# Substitutions in a nanobody designed against a bacterial HPr family phosphocarrier protein

Target sequence: MQTITYKITDPRGIHARPAGQLVKLISGYKSSCKMGKADQLIDGKRLLLVMKLAIQQGEEMVLQFDGPDEVEAAEAAKQFLQANL

Starting nanobody (VHH): EVQLVESGGGLVRAGGSLRLSCAASLRISDGLDIVYGWFRQDPGKEREFVAAIAYDDDFISYPDSVKGRFTISKDNARNAVYLQMNNLKPEDTAVYYCAVIIQDLAINEVYEYWGQGTQVTVSS

Folding the sequences together gives this model.
Amino acid sequence: MQTITYKITDPRGIHARPAGQLVKLISGYKSSCKMGKADQLIDGKRLLLVMKLAIQQGEEMVLQFDGPDEVEAAEAAKQFLQANL
Amino acid sequence: EVQLVESGGGLVRAGGSLRLSCAASLRISDGLDIVYGWFRQDPGKEREFVAAIAYDDDFISYPDSVKGRFTISKDNARNAVYLQMNNLKPEDTAVYYCAVIIQDLAINEVYEYWGQGTQVTVSS
Repeated sequence: MQTITYKITDPRGIHARPAGQLVKLISGYKSSCKMGKADQLIDGKRLLLVMKLAIQQGEEMVLQFDGPDEVEAAEAAKQFLQANL
Repeated sequence: EVQLVESGGGLVRAGGSLRLSCAASLRISDGLDIVYGWFRQDPGKEREFVAAIAYDDDFISYPDSVKGRFTISKDNARNAVYLQMNNLKPEDTAVYYCAVIIQDLAINEVYEYWGQGTQVTVSS
């Protein structure tokens, strides 16, 4: 299992477009993904659930990857978040 | 393939109202997560998020810059989404784009489609 903690920097938080792009990226990996705030994680491959997280600027998001390509998936997600959120 | 056509843009004085419409040529089937959105763009800038609404859910989202002034709504029977813009300000001047993000749950693919945009100009 690979775990990432990331603090959102975009002033709009996770809105529809980066949410869709993130879900598309993650869905290309075989590993499962759970994401959200530390006390409630949702399926990170489900667009609507990711959008419902409503994570704002300055809030920390946790992502957990579990599977055969979890290291690659975690690194790709980290790079996407740093570049876009 | 999805086509989106925006309408309802135009010139309005500050404090006025406009209603944007977006018609989608989308064949809705089971197993899709569908989210409509409105975005706006000034020349040379990135597109700014304005509003989102889910097709089969009561999810709605706005940024603080438009909250309380703009209302997104949908008419699923017509495959249409609307943006009611009240108390318009000169800074709301932009090209407004309708978008749809579709997740096909059977194959776990995510697609993003955009309209050509409609101009909204708010004069002082």

The site on the HPr protein comprised helical residues, including the hydrophobic A16, V23, L47, L48 and M51 and the basic R17, K24 and K52, together with loop residues such as H15, K45 and R46. Below, target residues are always labelled as such, and all others belong to the nanobody. Numbering is sequential along each chain and follows no antibody scheme.

All structures and binding changes were computed, and none was measured in the laboratory. Each variant was made from and compared with the parent sequence, meaning the best design at that point.

## N108D

According to the prediction, N108D made the nanobody no better or worse at holding the target, and it was not kept. In CDR3, N108 grazed target S27 and K45, whereas aspartate grazed only target S27. The new charge formed no salt bridge with the nearby lysine.

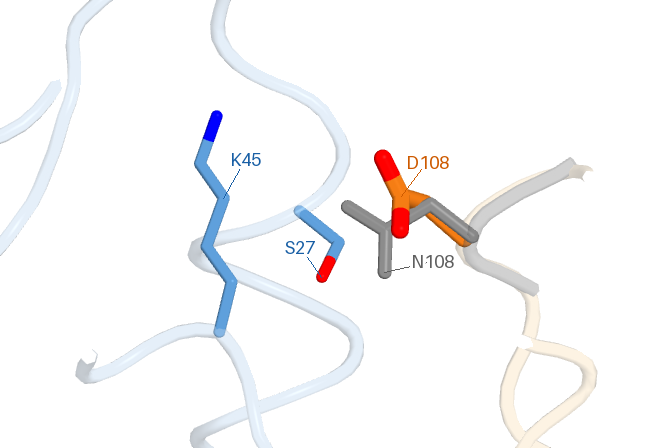
N108D near target S27 and K45, with the old side chain in gray, the new one in orange and target residues in blue. These views use one predicted model apiece and draw its polar contacts as dashes; the description keeps to bonds found in a majority of the models.

## A54I+D57E+I60T+E109R

With these substitutions, predicted binding ranked alongside that of the parent sequence, which was retained. In CDR2, A54 had only brushed target L48, while isoleucine packed against target L48 and K52. E57 preserved the salt bridge to target K52 but lacked the aspartate's packing against target L48. Positions 60 (CDR2) and 109 (CDR3) made no persistent contact before or after. Gains and losses may have cancelled.

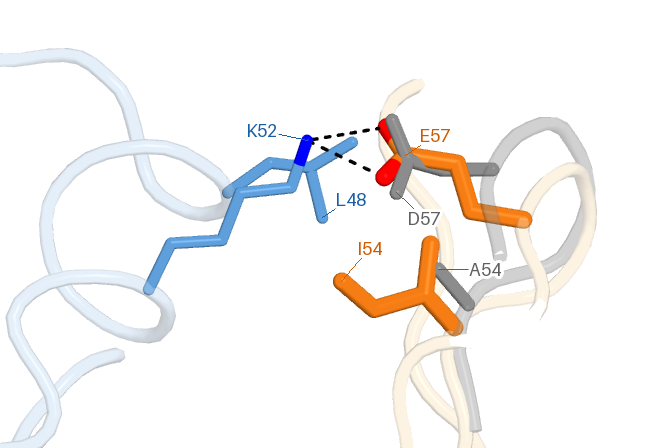
D57E and A54I with target L48 and K52.

## F59Q

Versus the parent sequence, F59Q was predicted to bind worse and was dropped. F59 in CDR2 had rested against target L48, M51 and K52, and the variant could not be placed reliably. A polar amide is probably a poor substitute for an aromatic ring on this largely nonpolar surface.

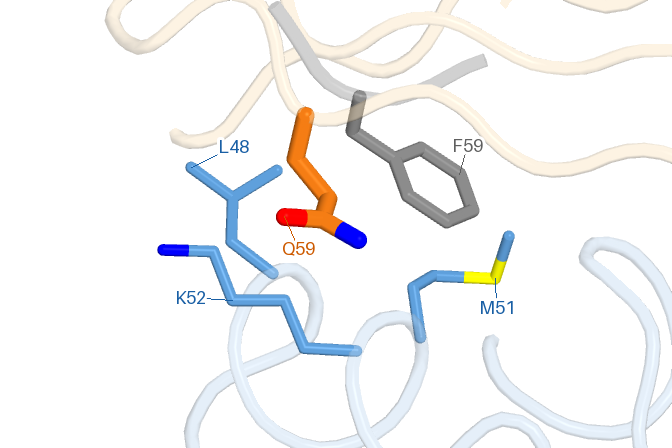
F59Q with target L48, M51 and K52.

## D33F

In predicted binding, D33F made the nanobody far inferior to the parent sequence. D33 in CDR1 had formed a salt bridge with target R46, and no dependable binding mode emerged with phenylalanine. Loss of the charge pair, the added bulk or both could be responsible.

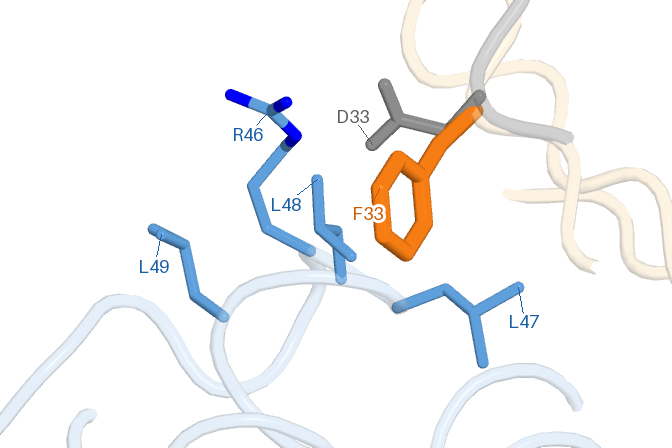
D33F overlaid on the parent pose, with target R46, L47, L48 and L49.

## D33N+A52G+D57V+I101A

The computed comparison gave a large advantage to the parent sequence. The variant, whose position on the target was uncertain, lacked the charges that had paired D33 with target R46 and D57 with target K52. It also shortened I101 in CDR3, which had packed against target A16 and L47, and A52 in CDR2, which had lightly touched target A16 and M51. These effects could not be separated.

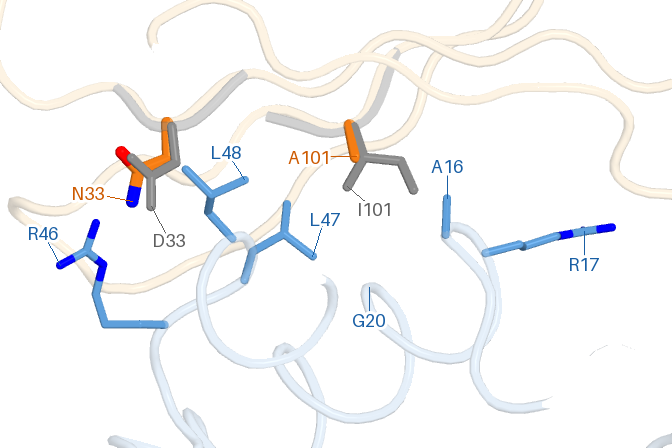
I101A and D33N overlaid on the parent pose, near target A16, R46 and L47.

## Q103Y

The Q103Y variant was predicted to associate far less readily than the parent sequence. Q103 in CDR3 had hydrogen-bonded to the backbone of target K45 and L47 while packing against the latter. Tyrosine gave no convincing complex. Backbone hydrogen bonds demand precise geometry, which a bulky phenol probably could not reproduce.

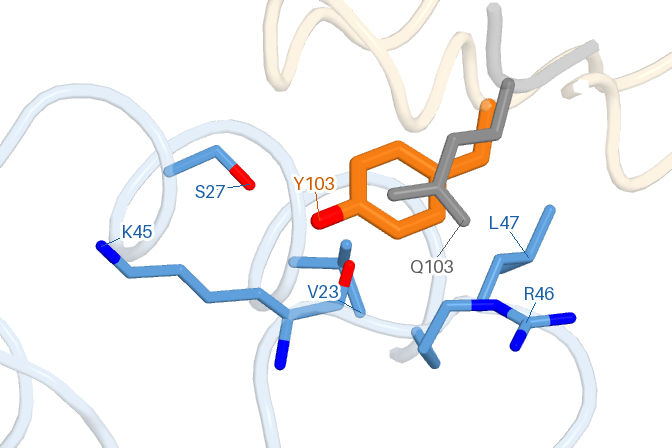
Q103Y overlaid on the parent pose, near target K45, R46 and L47.

## V35D

According to the prediction, V35D made the nanobody far worse at holding the target. V35 in CDR1 had packed against target M51, and the variant had no well-defined pose. Burying a carboxylate against methionine would likely strip away its water without supplying a compensating partner.

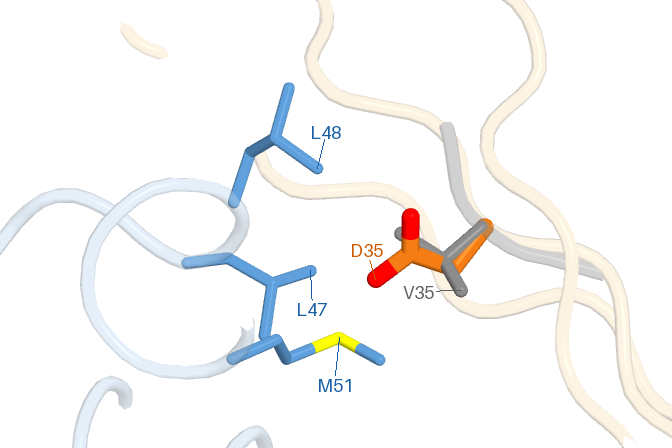
V35D overlaid on the parent pose, with target L47, L48 and M51.

## I28V+S29T+Y55R+Q103Y

This variant ranked far below the parent sequence in predicted binding and could not be positioned with confidence. I28 and S29 in CDR1 and Y55 in CDR2 had made no lasting target contact. Q103Y had been highly damaging alone, so loss of the glutamine's hydrogen bonds may suffice as an explanation.

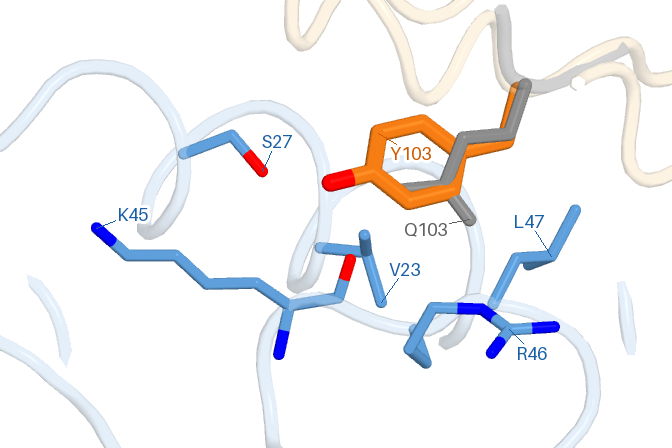
Q103Y in the combined variant, overlaid on the parent pose near target K45, R46 and L47.

## I28V+D56S+I107T+E109R

Versus the parent sequence, this variant was expected to bind about equally well and was not adopted. Positions 28, 107 and 109 had no stable target contact in either design, and S56 in CDR2 gained only a glancing one with target L48. That leucine picked up packing from A54 and lost it from D57 and F59, apparently to little net effect.

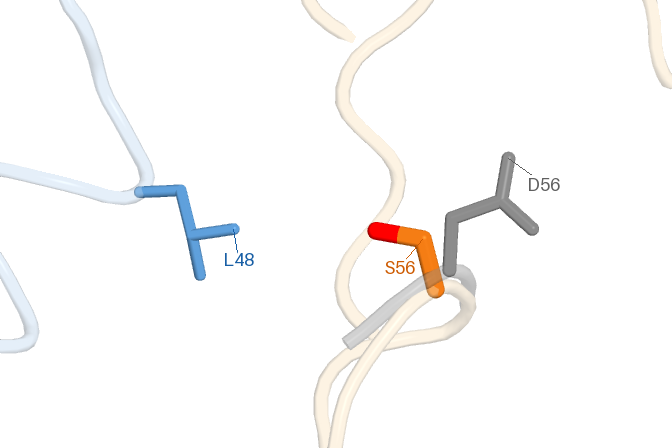
D56S with target L48.

## F59R

In modelled binding, F59R left the nanobody far inferior to the parent sequence. The ring that had covered target L48, M51 and K52 was gone, and no reliable pose remained. Both glutamine and arginine presumably sacrificed hydrophobic packing, and repulsion from target K52 could explain the larger penalty for arginine.

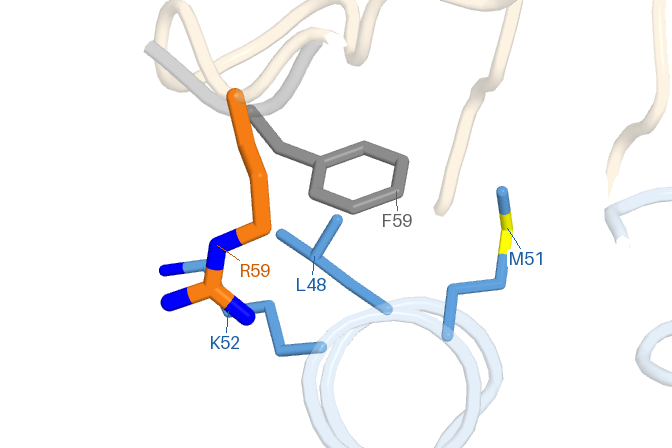
F59R overlaid on the parent pose, with target L48, M51 and K52.

## A54I

For A54I alone, the predicted binding advantage went to the variant, which became the parent sequence. Where alanine had scarcely reached target L48, isoleucine packed against target L48 and K52. Packing also appeared between D33 and target L48, V35 and target L47, and E112 and target R17. Meanwhile, D57 and F59 ceased packing against target L48, as did I101 against target L47.

The larger branched side chain probably filled spare room beside the leucine and the lysine's aliphatic stem. Its earlier companions, D57E+I60T+E109R, appear collectively to have masked this benefit.

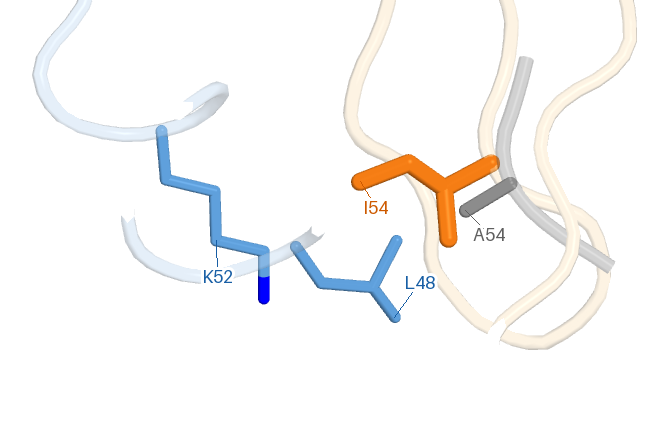
A54I with target L48 and K52.

## D30P

The D30P variant was predicted to associate about as readily as the parent sequence and was not kept. Neither residue at this CDR1 position engaged the target consistently, and the loop seemed to tolerate proline's restricted backbone.

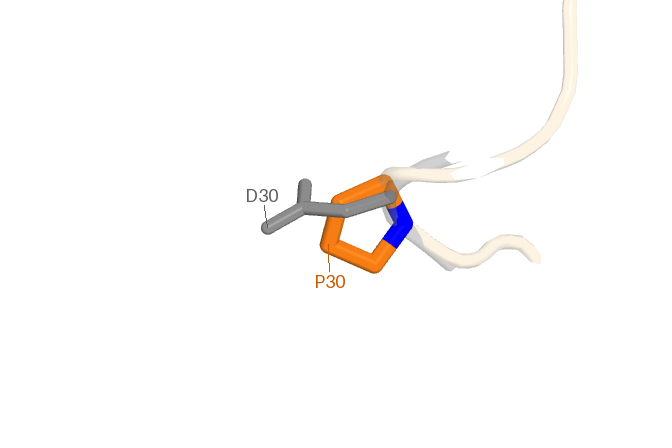
D30P, with no target residue close enough to be drawn.

## D56M+Q103Y+L105Y+E112Y

According to the prediction, this combination made the nanobody much worse at holding the target. D56 had only skimmed target L48, but in CDR3, L105 had packed against target R46 and E112 had formed a salt bridge with target R17. No trustworthy pose was obtained. Because Q103Y was again present, the cost of the other substitutions remained unknown.

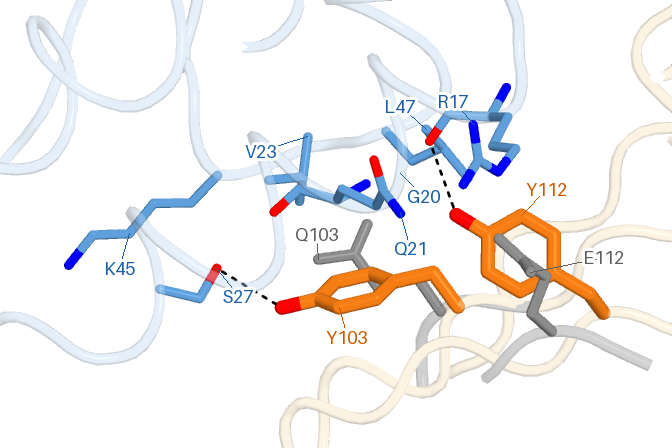
Q103Y and E112Y near target R17, K45 and L47.

## A106L

With A106L, expected binding ranked level with that of the parent sequence, which stayed unchanged. Neither side chain at this CDR3 position made sustained contact, so the extra hydrophobic surface apparently had no target surface to cover.

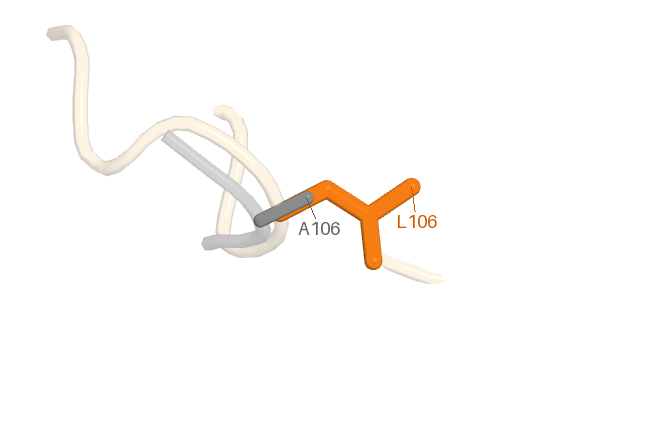
A106L, with no target residue near enough to be shown.

## I28V+G31S+Y55R+D56S

Versus the parent sequence, this variant was predicted to bind better, and all four substitutions were carried forward. Positions 28 and 31 in CDR1 and 55 in CDR2 lacked persistent target contacts before and after, while position 56 continued to brush target L48. The contacts did not explain the gain, and no single substitution could be credited.

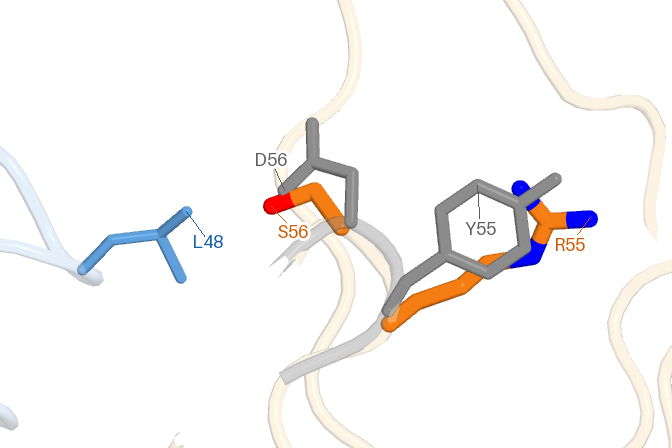
D56S and Y55R with target L48.

## D33F+F59D+Q103A+L105Q

In computed binding, this variant was far inferior to the parent sequence. It removed the D33 salt bridge to target R46, the F59 ring against target M51 and K52, and the Q103 amide that bonded to the target backbone. It also put a polar residue where L105 had met target R46. Its placement was uncertain, consistent with the earlier sensitivity of positions 33, 59 and 103.

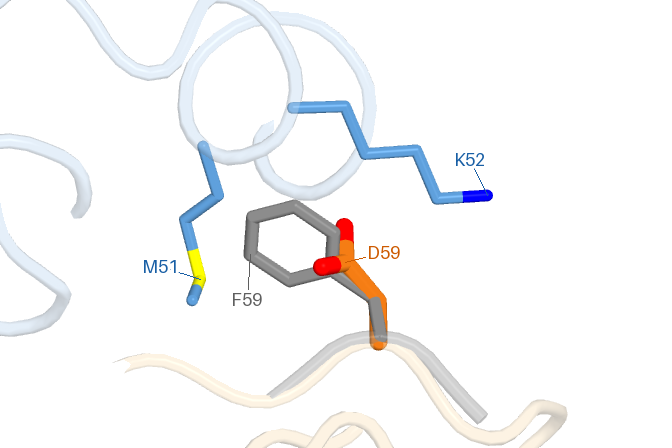
F59D overlaid on the parent pose, with target M51 and K52.

## V28I+S31G+I54A+S56D

The predicted advantage lay heavily with the parent sequence, which was retained. These reversions left only Y55R on the starting sequence, so that substitution was insufficient by itself to sustain the gains. Alanine at position 54 merely grazed target L48, where isoleucine had packed against target L48 and K52. V35 lost its packing against target L47, as did framework F39 against target H15. Position 56 lost its faint contact, and positions 28 and 31 still had none that persisted. I54A probably contributed, although its share was not isolated.

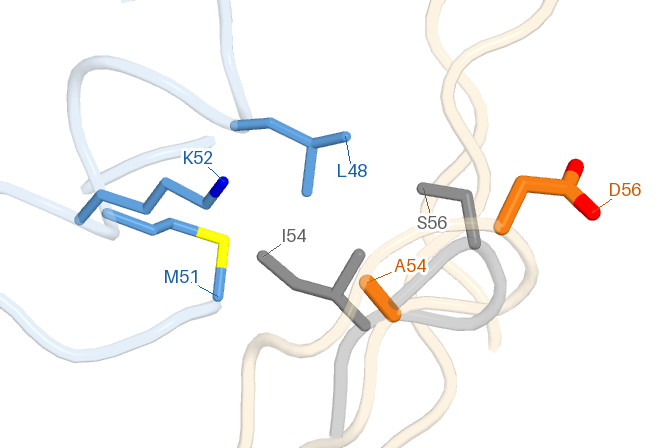
I54A and S56D with target L48, M51 and K52.

## I28V+G31S+A54I+Y55R+D56S relative to the start

The best design carried these five substitutions. It was predicted to bind far better than the starting nanobody, with moderate confidence in the modelled interface.

Final sequence: EVQLVESGGGLVRAGGSLRLSCAASLRVSDSLDIVYGWFRQDPGKEREFVAAIIRSDDFISYPDSVKGRFTISKDNARNAVYLQMNNLKPEDTAVYYCAVIIQDLAINEVYEYWGQGTQVTVSS

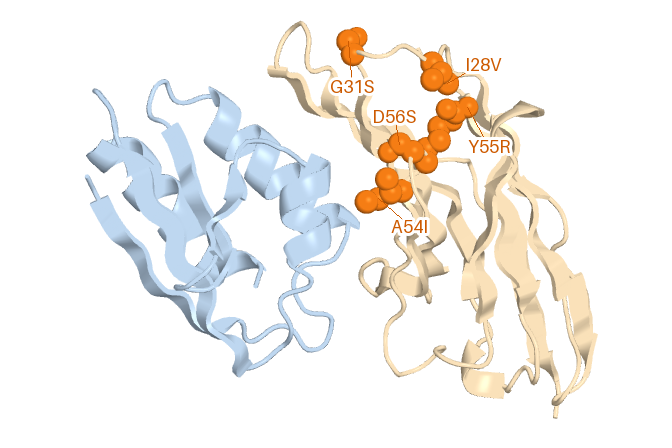
The final complex, with the target in pale blue, the nanobody in pale orange and side chains that differ from the start as orange spheres.

The predictions favored hydrophobic cover for target L47, L48, M51 and the stem of target K52, supplied by valine at 35, isoleucine at 54 and phenylalanine at 59. They also favored glutamine at 103, hydrogen-bonded to the target backbone, and aspartate at 33, paired with target R46.

Other acidic residues met the site's basic side chains in the final model: D57 with target K52, E112 with target R17, E109 with target K24 and framework E48 with target R12. I101, L105, V110 and framework F39, F49 and W114 added packing. None of these was tested alone, and E109R was tolerated in combinations.

The predictions argued against charge at 35, polar or charged residues at 59, and aromatic replacements for D33 or Q103. Substitutions at the margins were often neutral, although one set helped for reasons the contacts did not reveal.